# Reading a nanobody interface on LivF

A loop phenylalanine, two residues along from an arginine, sets an aromatic ring beside a positive charge on our target, the bacterial high-affinity branched-chain amino acid transport ATP-binding protein LivF.

Target: MLQCRNLGAAYGDIVALRAIDLDVRAGEAVALIGVNGAGKTTLLRAISGLLPTTGALNFDGGSLDAWPIQRRVKAGIAHVPEGRRIFPGLTVKENLEVGGSVRGGGSSEDFDRVYDLFPRLKERASQLGWSLSGGEQQMLAIGRALMARPRLLLLDEPSLGLAPRLAEEVYARIARINEGGMTVLLVEQNTVLALGVANRGYVIENGSIVLTDTAETLRRHPRVRDAYLGR

Starting nanobody: EVQLLESGGGLVQPGGSLRLSCAASGFTFDYYISYWVRQAPGKGPEWVSTIIDITGKTYYADSVKGRFTISRDNSKNTLYLQMNSLRAEDTAVYYCAKESILLPEAGFEYRGQGTLVTVSS

A model of the two together, with the target as the first chain:
């Protein structure tokens, strides 16, 4: 589904990605693990079309290089950013409606699927999105992305700033989404949560992939254990 | 290059009307939400009204419902706020803003420099 080959990216003179090779297969959950500043968010921005890239970036065998953001989103790429951007003044239901507008409006079936995944959003549908807890806002951000019926879901640190119980709840829903056939690429500093959902992982350091293996092998890898699982 | 330029502010008496304009360039109007925020002297920002560019659906703060109308003119790439029955508490700098619905990410919000509305007798 997604292929990065020798993918590079920079912010002006500051190189953020250095020849990234990465694949995500249809129906797969893949984790990208690294510390802040390692290139995690830059990779998602590159895939989404937020910055120019070098190398090759392919989606279903087609190059993304010439595609504007709008075309990538309509092809089924959804990006849930760090920071849980909830639209000003809109209720939970209204935030979901905005997500569906990418495809000309959400159906009742789309809302039903999101509410089944996130029952708390249904309970709070008429509340302002800003009044939700951080875990509920994260669920709303994911639910809004799902209203566009994506084929590839990009998740930027979905556990960031959440208490452990809420982070586990969010990750349980991500697992259900992937088990339902959604292709997922997530970037995370929380290695335990990420490798708990993913089939395979990549470790990124200083803009380069330094390790790739199955999630099980990565959990046991000395470099991962020393740097990302508690030292 | 993306730009938003507000205009139409001024001094008006209570009960009066103004129409604010926000000229936009460098945007695809179909894939944003567009909105107005105001900031009264010494106060924090207050959301006023939103329009979803692709559907045209509108939303209003309770403080302005029935008095203000948000609208767009796609042919002129312009967002409007029609303000009727103005009150002293409507005095503020008014900002237009747009956010992408495609990639709703921190730092994707665009704002103009603002236009001052003063409502006084």
């Amino acid at each position: 589904m997604l292929q990065c080959r020798n993918l590079g990216a920079a912010y002006g003179d500051i190189v953020a990605l250095r020849a990234i090779d990465l694949d995500v297969r249809a129906g797969e959950a893949v984790a990208l693990i690294g510390v802040n500043g390692a290139g995690k968010t830059t990779l998602l921005r590159a895939i989404s079309g937020l910055l120019p890239t070098t190398g090759a970036l392919n989606f279903d065998g087609g190059s993304l290089d010439a595609w504007p953001i709008q075309r990538r989103v309509k092809a089924g790429i959804a990006h849930v950013p760090e920071g849980r951007r909830i639209f000003p003044g809109l209720t939970v239901k209204e935030n979901l409606e905005v997500g569906g507008s990418v495809r000309g409006g959400g159906s009742s079936e789309d809302f039903d699927r999101v509410y089944d995944l996130f029952p708390r959003l249904k309970e709070r549908a008429s509340q302002l999105g800003w009044s939700l807890s951080g875990g509920e806002q994260q669920m709303l951000a994911i639910g809004r992305a799902l209203m566009a019926r994506p084929r590839l879901l990009l998740l930027d640190e979905p556990s960031l700033g959440l208490a452990p119980r809420l982070a586990e709840e969010v990750y349980a829903r991500i697992a259900r989404i992937n088990e339902g056939g959604m292709t997922v690429l997530l970037v995370e500093q929380n290695t335990v949560l990420a490798l708990g959902v993913a089939n395979r992982g990549y470790v990124i350091e200083n803009g380069s992939i330094v390790l790739t293996d199955t999630a099980e092998t990565l959990r046991r890898h000395p470099r991962v254990r020393d740097a990302y699982l508690g030292r | 290059e993306v730009q938003l330029l507000e205009s139409g502010g001024g001094l008006v008496q209570p009960g009066g009307s103004l129409r604010l304009s926000c000229a936009a360039s460098g945007f695809t109007f179909d894939y944003y939400i567009s909105y107005w925020v105001r900031q009264a002297p010494g106060k924090g920002p207050e959301w006023v009204s939103t329009i979803i560019d692709i559907t045209g659906k509108t939303y209003y703060a309770d403080s302005v419902k029935g008095r203000f109308t948000i609208s767009r003119d796609n042919s002129k790439n312009t967002l409007y706020l029609q303000m009727n029955s103005l009150r002293a508490e409507d005095t503020a700098v008014y900002y237009c803003a747009k956010e992408s619905i495609l990639l709703p990410e921190a730092g994707f919000e665009y704002r103009g420099q603002g236009t001052l509305v003063t409502v006084s007798s």

Every structure and outcome here comes from computer prediction, with nothing measured in an assay. Each variant is built on and compared with the reference, the best design so far. Mutations are always in the nanobody, and numbering runs sequentially along each chain rather than by an antibody scheme.

## Thr50Ile, Ile54Asn, Lys57Arg

Q: In CDR2, Thr50 grazes target Pro88 and Leu90, Ile54 rests on target Ser101, and Lys57 forms a salt bridge with target Glu97. What follows when they become isoleucine, asparagine and arginine?

A: The combination is predicted to be very harmful. No reliable pose emerges, so contacts cannot explain why.

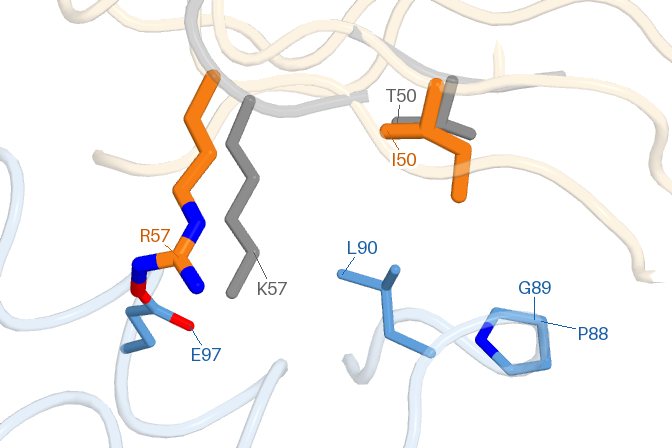
Thr50Ile and Lys57Arg near target Pro88, Leu90 and Glu97, with old side chains gray, new ones orange and target residues blue. Only one of the repeated predictions is pictured each time, with dashes for its possible hydrogen bonds; only those that persist from model to model count as bonds in the text.

## Ile33Arg, Ile54Leu

Q: CDR1's Ile33 lies against target Phe87, and Ile54 against target Ser101. How do arginine and leucine fare in their places?

A: The prediction is strongly harmful, again without a dependable pose. Burying a charge may be costly, but neither mutation is tested alone.

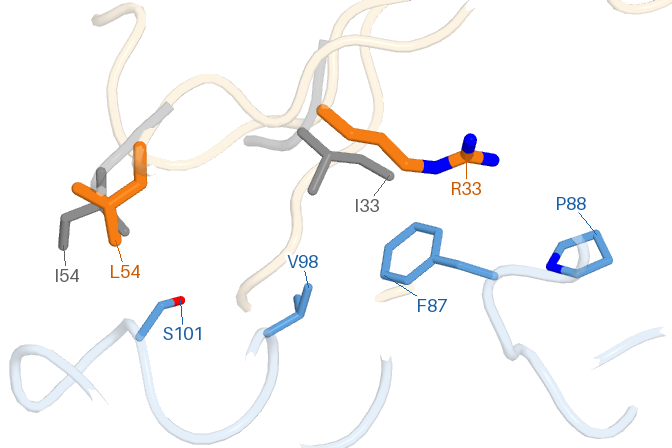
Ile33Arg and Ile54Leu with target Phe87, Val98 and Ser101.

## Phe29Asp, Ala106Glu, Phe108Leu

Q: Phe29 in CDR1 and Ala106 in CDR3 make no lasting contact, while CDR3's Phe108 meets target Leu50. What about aspartate, glutamate and leucine?

A: Predicted to be very helpful, this variant becomes the reference. Asp29 brushes target Gln70, Glu106 brushes target Gly83 and Arg85, and Leu108 loses steady contact. Framework Trp47 gains a hydrogen bond to the backbone of target Pro88. An acid near Arg85 plausibly helps, though the mutations share the credit.

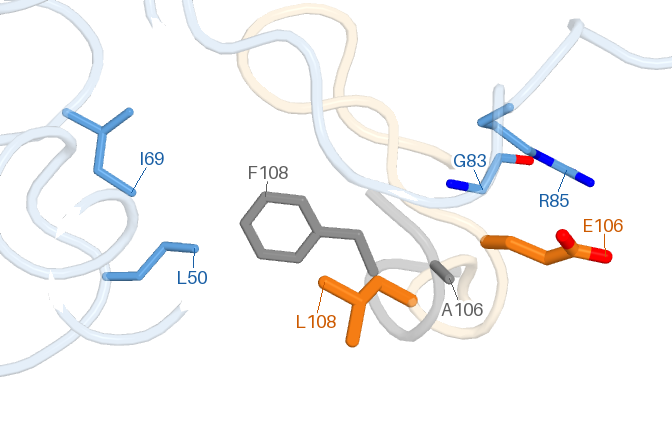
Ala106Glu and Phe108Leu with target Leu50, Gly83 and Arg85.

## Leu103Ile, Leu108Asn

Q: In CDR3, Leu103 now touches target Leu50 and His79, and Leu108 has no steady partner. What do isoleucine and asparagine do here?

A: They are predicted to be helpful, and both join the reference. Ile103 keeps those contacts and adds target Ile69 and Pro81, while Asn108 stays unengaged. Branching nearer the backbone may fit this largely nonpolar patch better.

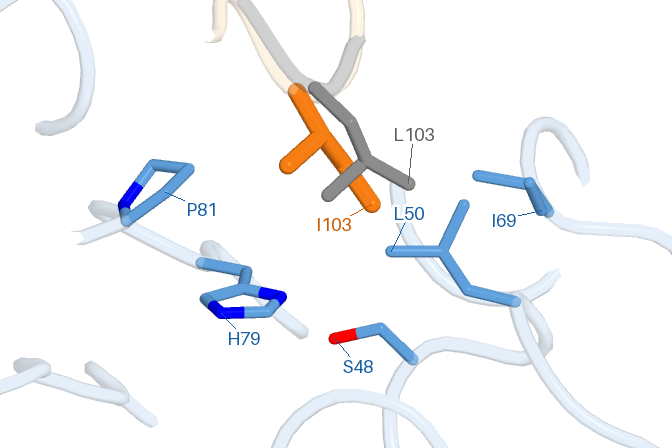
Leu103Ile among target Leu50, Ile69, His79 and Pro81.

## Glu99Ile, Ile101Ala, Pro104Gln

Q: CDR3's Glu99 pairs with target Arg85, Ile101 covers target Val98 and Val102, and Pro104 meets target Arg85, Phe87 and Arg144. What if they become isoleucine, alanine and glutamine?

A: The computed effect is very harmful. Gln104 adds a hydrogen bond to target Arg144, but Ile99 loses the salt bridge and Ala101 hardly reaches the surface. Those losses probably outweigh the new bond.

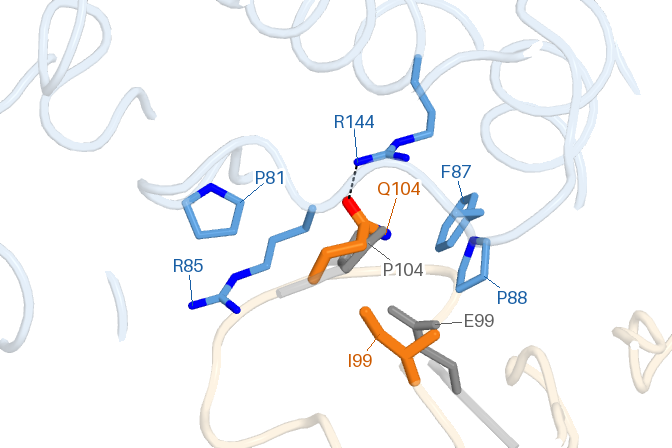
Pro104Gln and Glu99Ile with target Arg85, Phe87 and Arg144.

## Tyr31Arg, Tyr59Gln, Glu105Asp

Q: Tyr31 in CDR1 hydrogen-bonds to target Lys74, Tyr59 in CDR2 contacts target Leu90, Glu94 and Glu97, and Glu105 in CDR3 pairs with target Arg45. How do arginine, glutamine and aspartate compare?

A: Together they are predicted to be severely harmful. Asp105 keeps the salt bridge, and Gln59 hydrogen-bonds to target Glu94 but leaves Leu90. Arg31 sits near target Lys74, suggesting repulsion between positive charges.

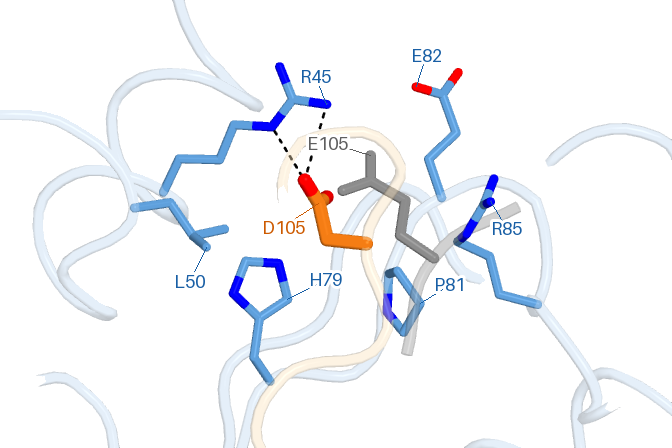
Glu105Asp with target Arg45, Leu50 and Pro81.

## Tyr35Arg, Pro104Ser, Glu106Asp

Q: CDR1's Tyr35 rests on target Pro88, Pro104 lies against target Phe87 and two arginines, and Glu106 now forms a salt bridge with target Arg85. What comes of arginine, serine and aspartate?

A: A strongly harmful result is predicted. Arg35 disengages, Ser104 trades its packing for a backbone hydrogen bond to target Arg85, and Asp106 only skims that arginine, perhaps because it is too short.

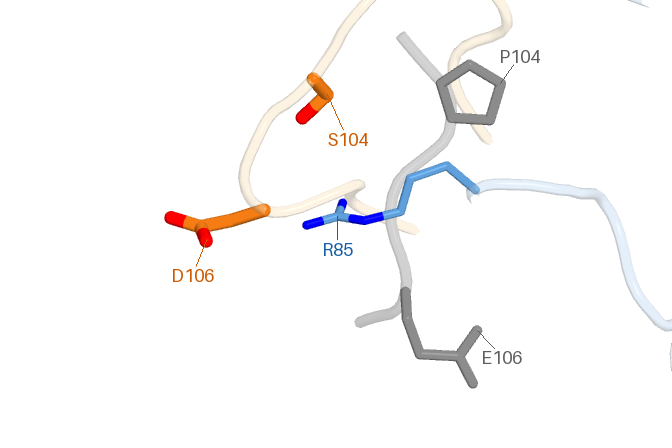
Pro104Ser and Glu106Asp beside target Arg85, with the old binder overlaid on the new pose.

## Ile33Tyr, Thr55Leu, Glu106Gln

Q: Ile33 spans target Phe87 and Val98, CDR2's Thr55 touches target Ser101 and Gly104, and Glu106 pairs with target Arg85. What happens with tyrosine, leucine and glutamine?

A: This set is predicted to be very harmful. Tyr33 retains only target Phe87, and Leu55 only target Ser101. Gln106 has glutamate's length yet scarcely meets target Arg85, suggesting that charge matters too.

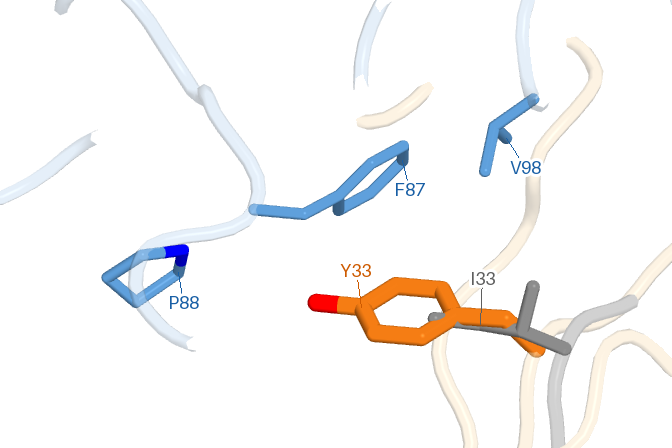
Ile33Tyr with target Phe87, Pro88 and Val98.

## Glu99Phe, Glu106Pro, Asn108Leu

Q: Glu99 and Glu106 both pair with target Arg85, while Asn108 is free. How does the site receive phenylalanine, proline and leucine?

A: The exchange is computed as highly harmful. Phe99 lies against target Arg85 and Phe87, Pro106 disengages, and Leu108 reaches target Leu50. Nonpolar contact apparently cannot replace the salt bridges.

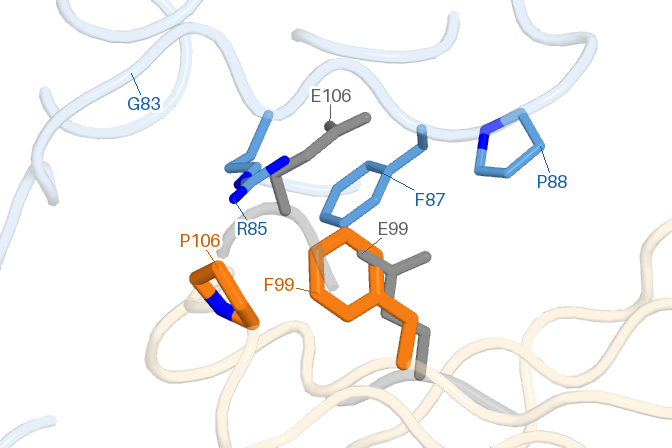
Glu99Phe and Glu106Pro near target Arg85 and Phe87.

## Ile54Ser, Glu106Ala, Asn108Phe

Q: Ile54 touches target Ser101, Glu106 holds target Arg85, and Asn108 has no partner. What if the first becomes serine and the others return to alanine and phenylalanine?

A: That is predicted to be very harmful. Neither Ser54 nor Phe108 makes lasting contact, and Ala106 merely grazes target Arg85. The missing charge and looser CDR2 packing may both contribute.

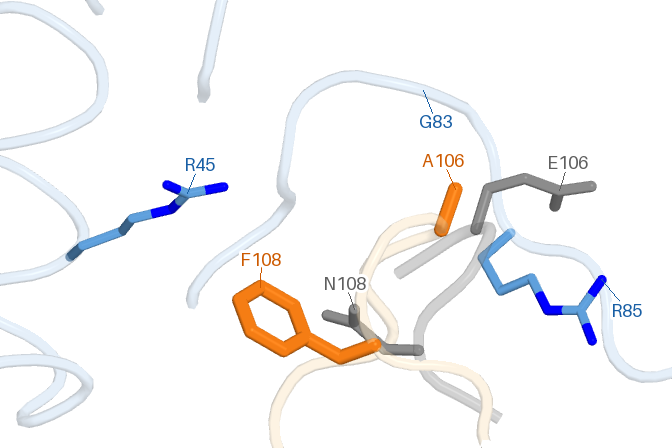
Glu106Ala and Asn108Phe with target Arg45, Gly83 and Arg85.

## Tyr35Phe, Lys57His, Leu102Tyr

Q: Tyr35 meets target Pro88, Lys57 pairs with target Glu97, and CDR3's Leu102 nestles among target Ile69, Gln70, Val73 and Val102. Where do phenylalanine, histidine and tyrosine lead?

A: To a strongly harmful prediction. Phe35 keeps its contact, but His57 offers a hydrogen bond in place of the salt bridge. Tyr102 hydrogen-bonds to target backbone and leaves target Ile69 and Gln70, possibly because its ring fits leucine's space poorly.

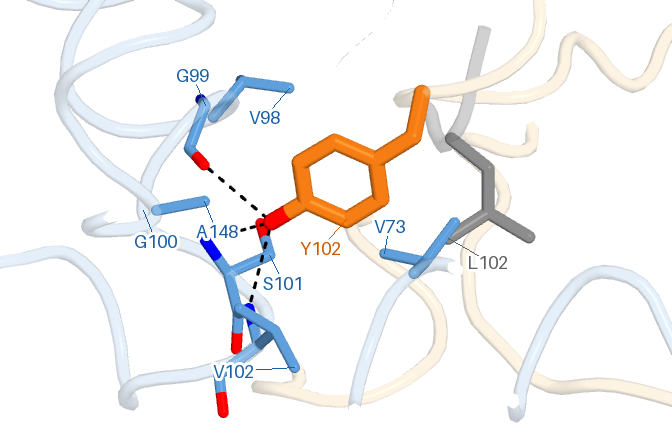
Leu102Tyr with target Val73, Gly99, Ser101 and Val102.

## Ile33Tyr, Ile101Tyr, Leu102Met

Q: Nanobody Ile33, Ile101 and Leu102 cover a surface that includes target Phe87, Val98 and Val102. What about two tyrosines and a methionine?

A: They are predicted to be severely harmful. Crowding is conceivable, but there is no trustworthy pose to show it.

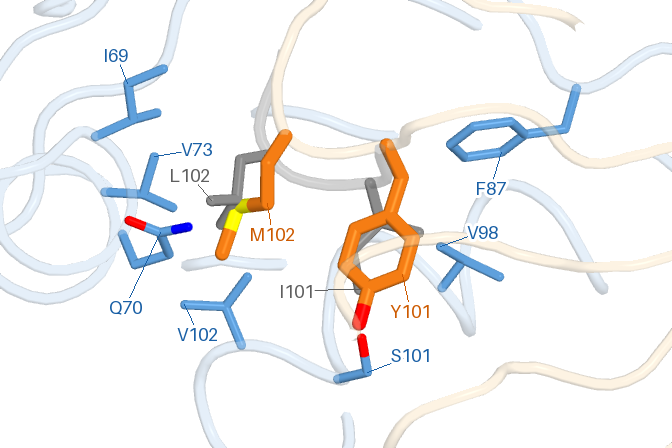
Leu102Met and Ile101Tyr with target Ile69, Phe87, Val98 and Val102.

## Ile52Ser, Ile103Thr

Q: CDR2's Ile52 contacts target Val98 and Ser101, and Ile103 sits among target Leu50, Ile69, His79 and Pro81. What do serine and threonine change?

A: The pair is modelled as very harmful. Ser52 loses steady contact and Thr103 keeps only target Leu50. Smaller, polar side chains probably leave these greasy surfaces poorly covered.

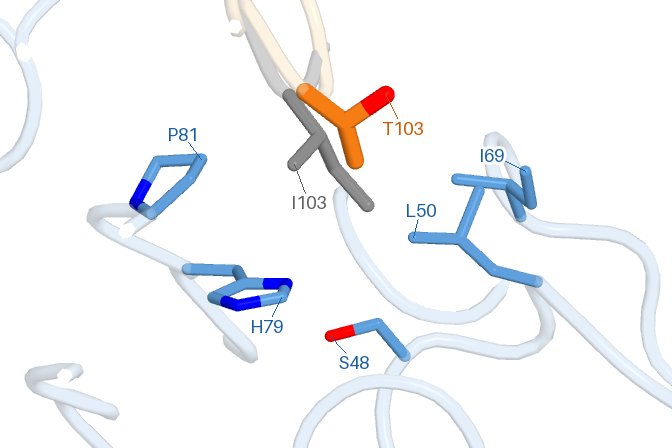
Ile103Thr among target Leu50, Ile69, His79 and Pro81.

## Thr50Asp, Lys57Tyr, Ile101Asp

Q: Thr50 skims target Pro88 and Leu90, Lys57 pairs with target Glu97, and Ile101 covers target Val98 and Val102. How do aspartate, tyrosine and aspartate fare?

A: They are predicted to be highly harmful, and the pose is unresolved. Acids facing nonpolar surfaces and the removal of lysine's charge are plausible causes.

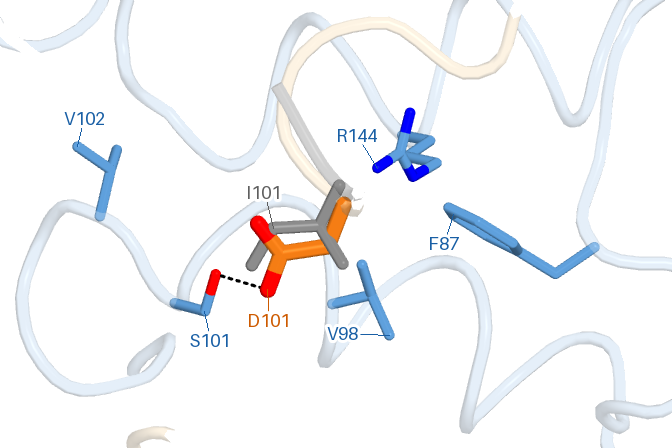
Ile101Asp with target Phe87, Val98 and Val102.

## What LivF wants from a binder

The best design carries Phe29Asp, Leu103Ile, Ala106Glu and Phe108Asn. Together they are predicted to be very helpful relative to the start, and the interface is modelled with confidence.

Final nanobody: EVQLLESGGGLVQPGGSLRLSCAASGFTDDYYISYWVRQAPGKGPEWVSTIIDITGKTYYADSVKGRFTISRDNSKNTLYLQMNSLRAEDTAVYYCAKESILIPEEGNEYRGQGTLVTVSS

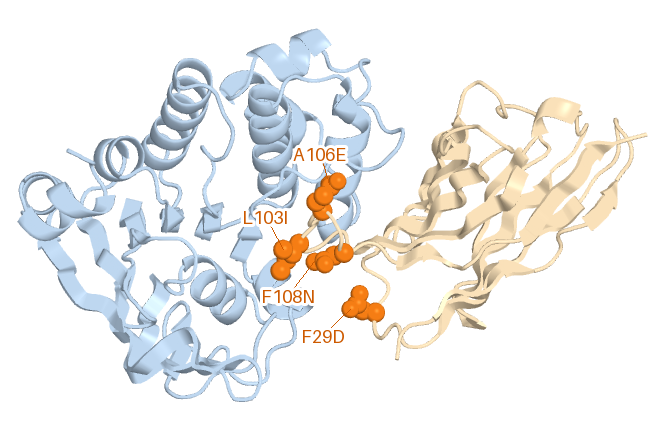
The final complex, with the target pale blue, the nanobody pale orange and side chains that differ from the start as orange spheres.

Because every variant combines mutations, preferences at single positions remain inferences. The predictions favor an aliphatic core in CDR3: Ile101 on target Val98 and Val102, Leu102 by target Ile69 and Val73, Ile103 by target Leu50 and Pro81, and Pro104 against target Phe87. Nanobody Ile33, Ile52 and Ile54 extend this surface, while Tyr35 and Trp47 cover target Pro88.

Around that core they favor complementary charge: Glu99 and Glu106 for target Arg85, an acid at 105 for target Arg45, and Lys57 for target Glu97. Nanobody Tyr31 and Tyr59 add packing and hydrogen bonds.

They disfavor putting small, charged or bulky aromatic residues in the aliphatic core, shortening or neutralizing the glutamates facing target Arg85, and placing positive charge beside target Lys74.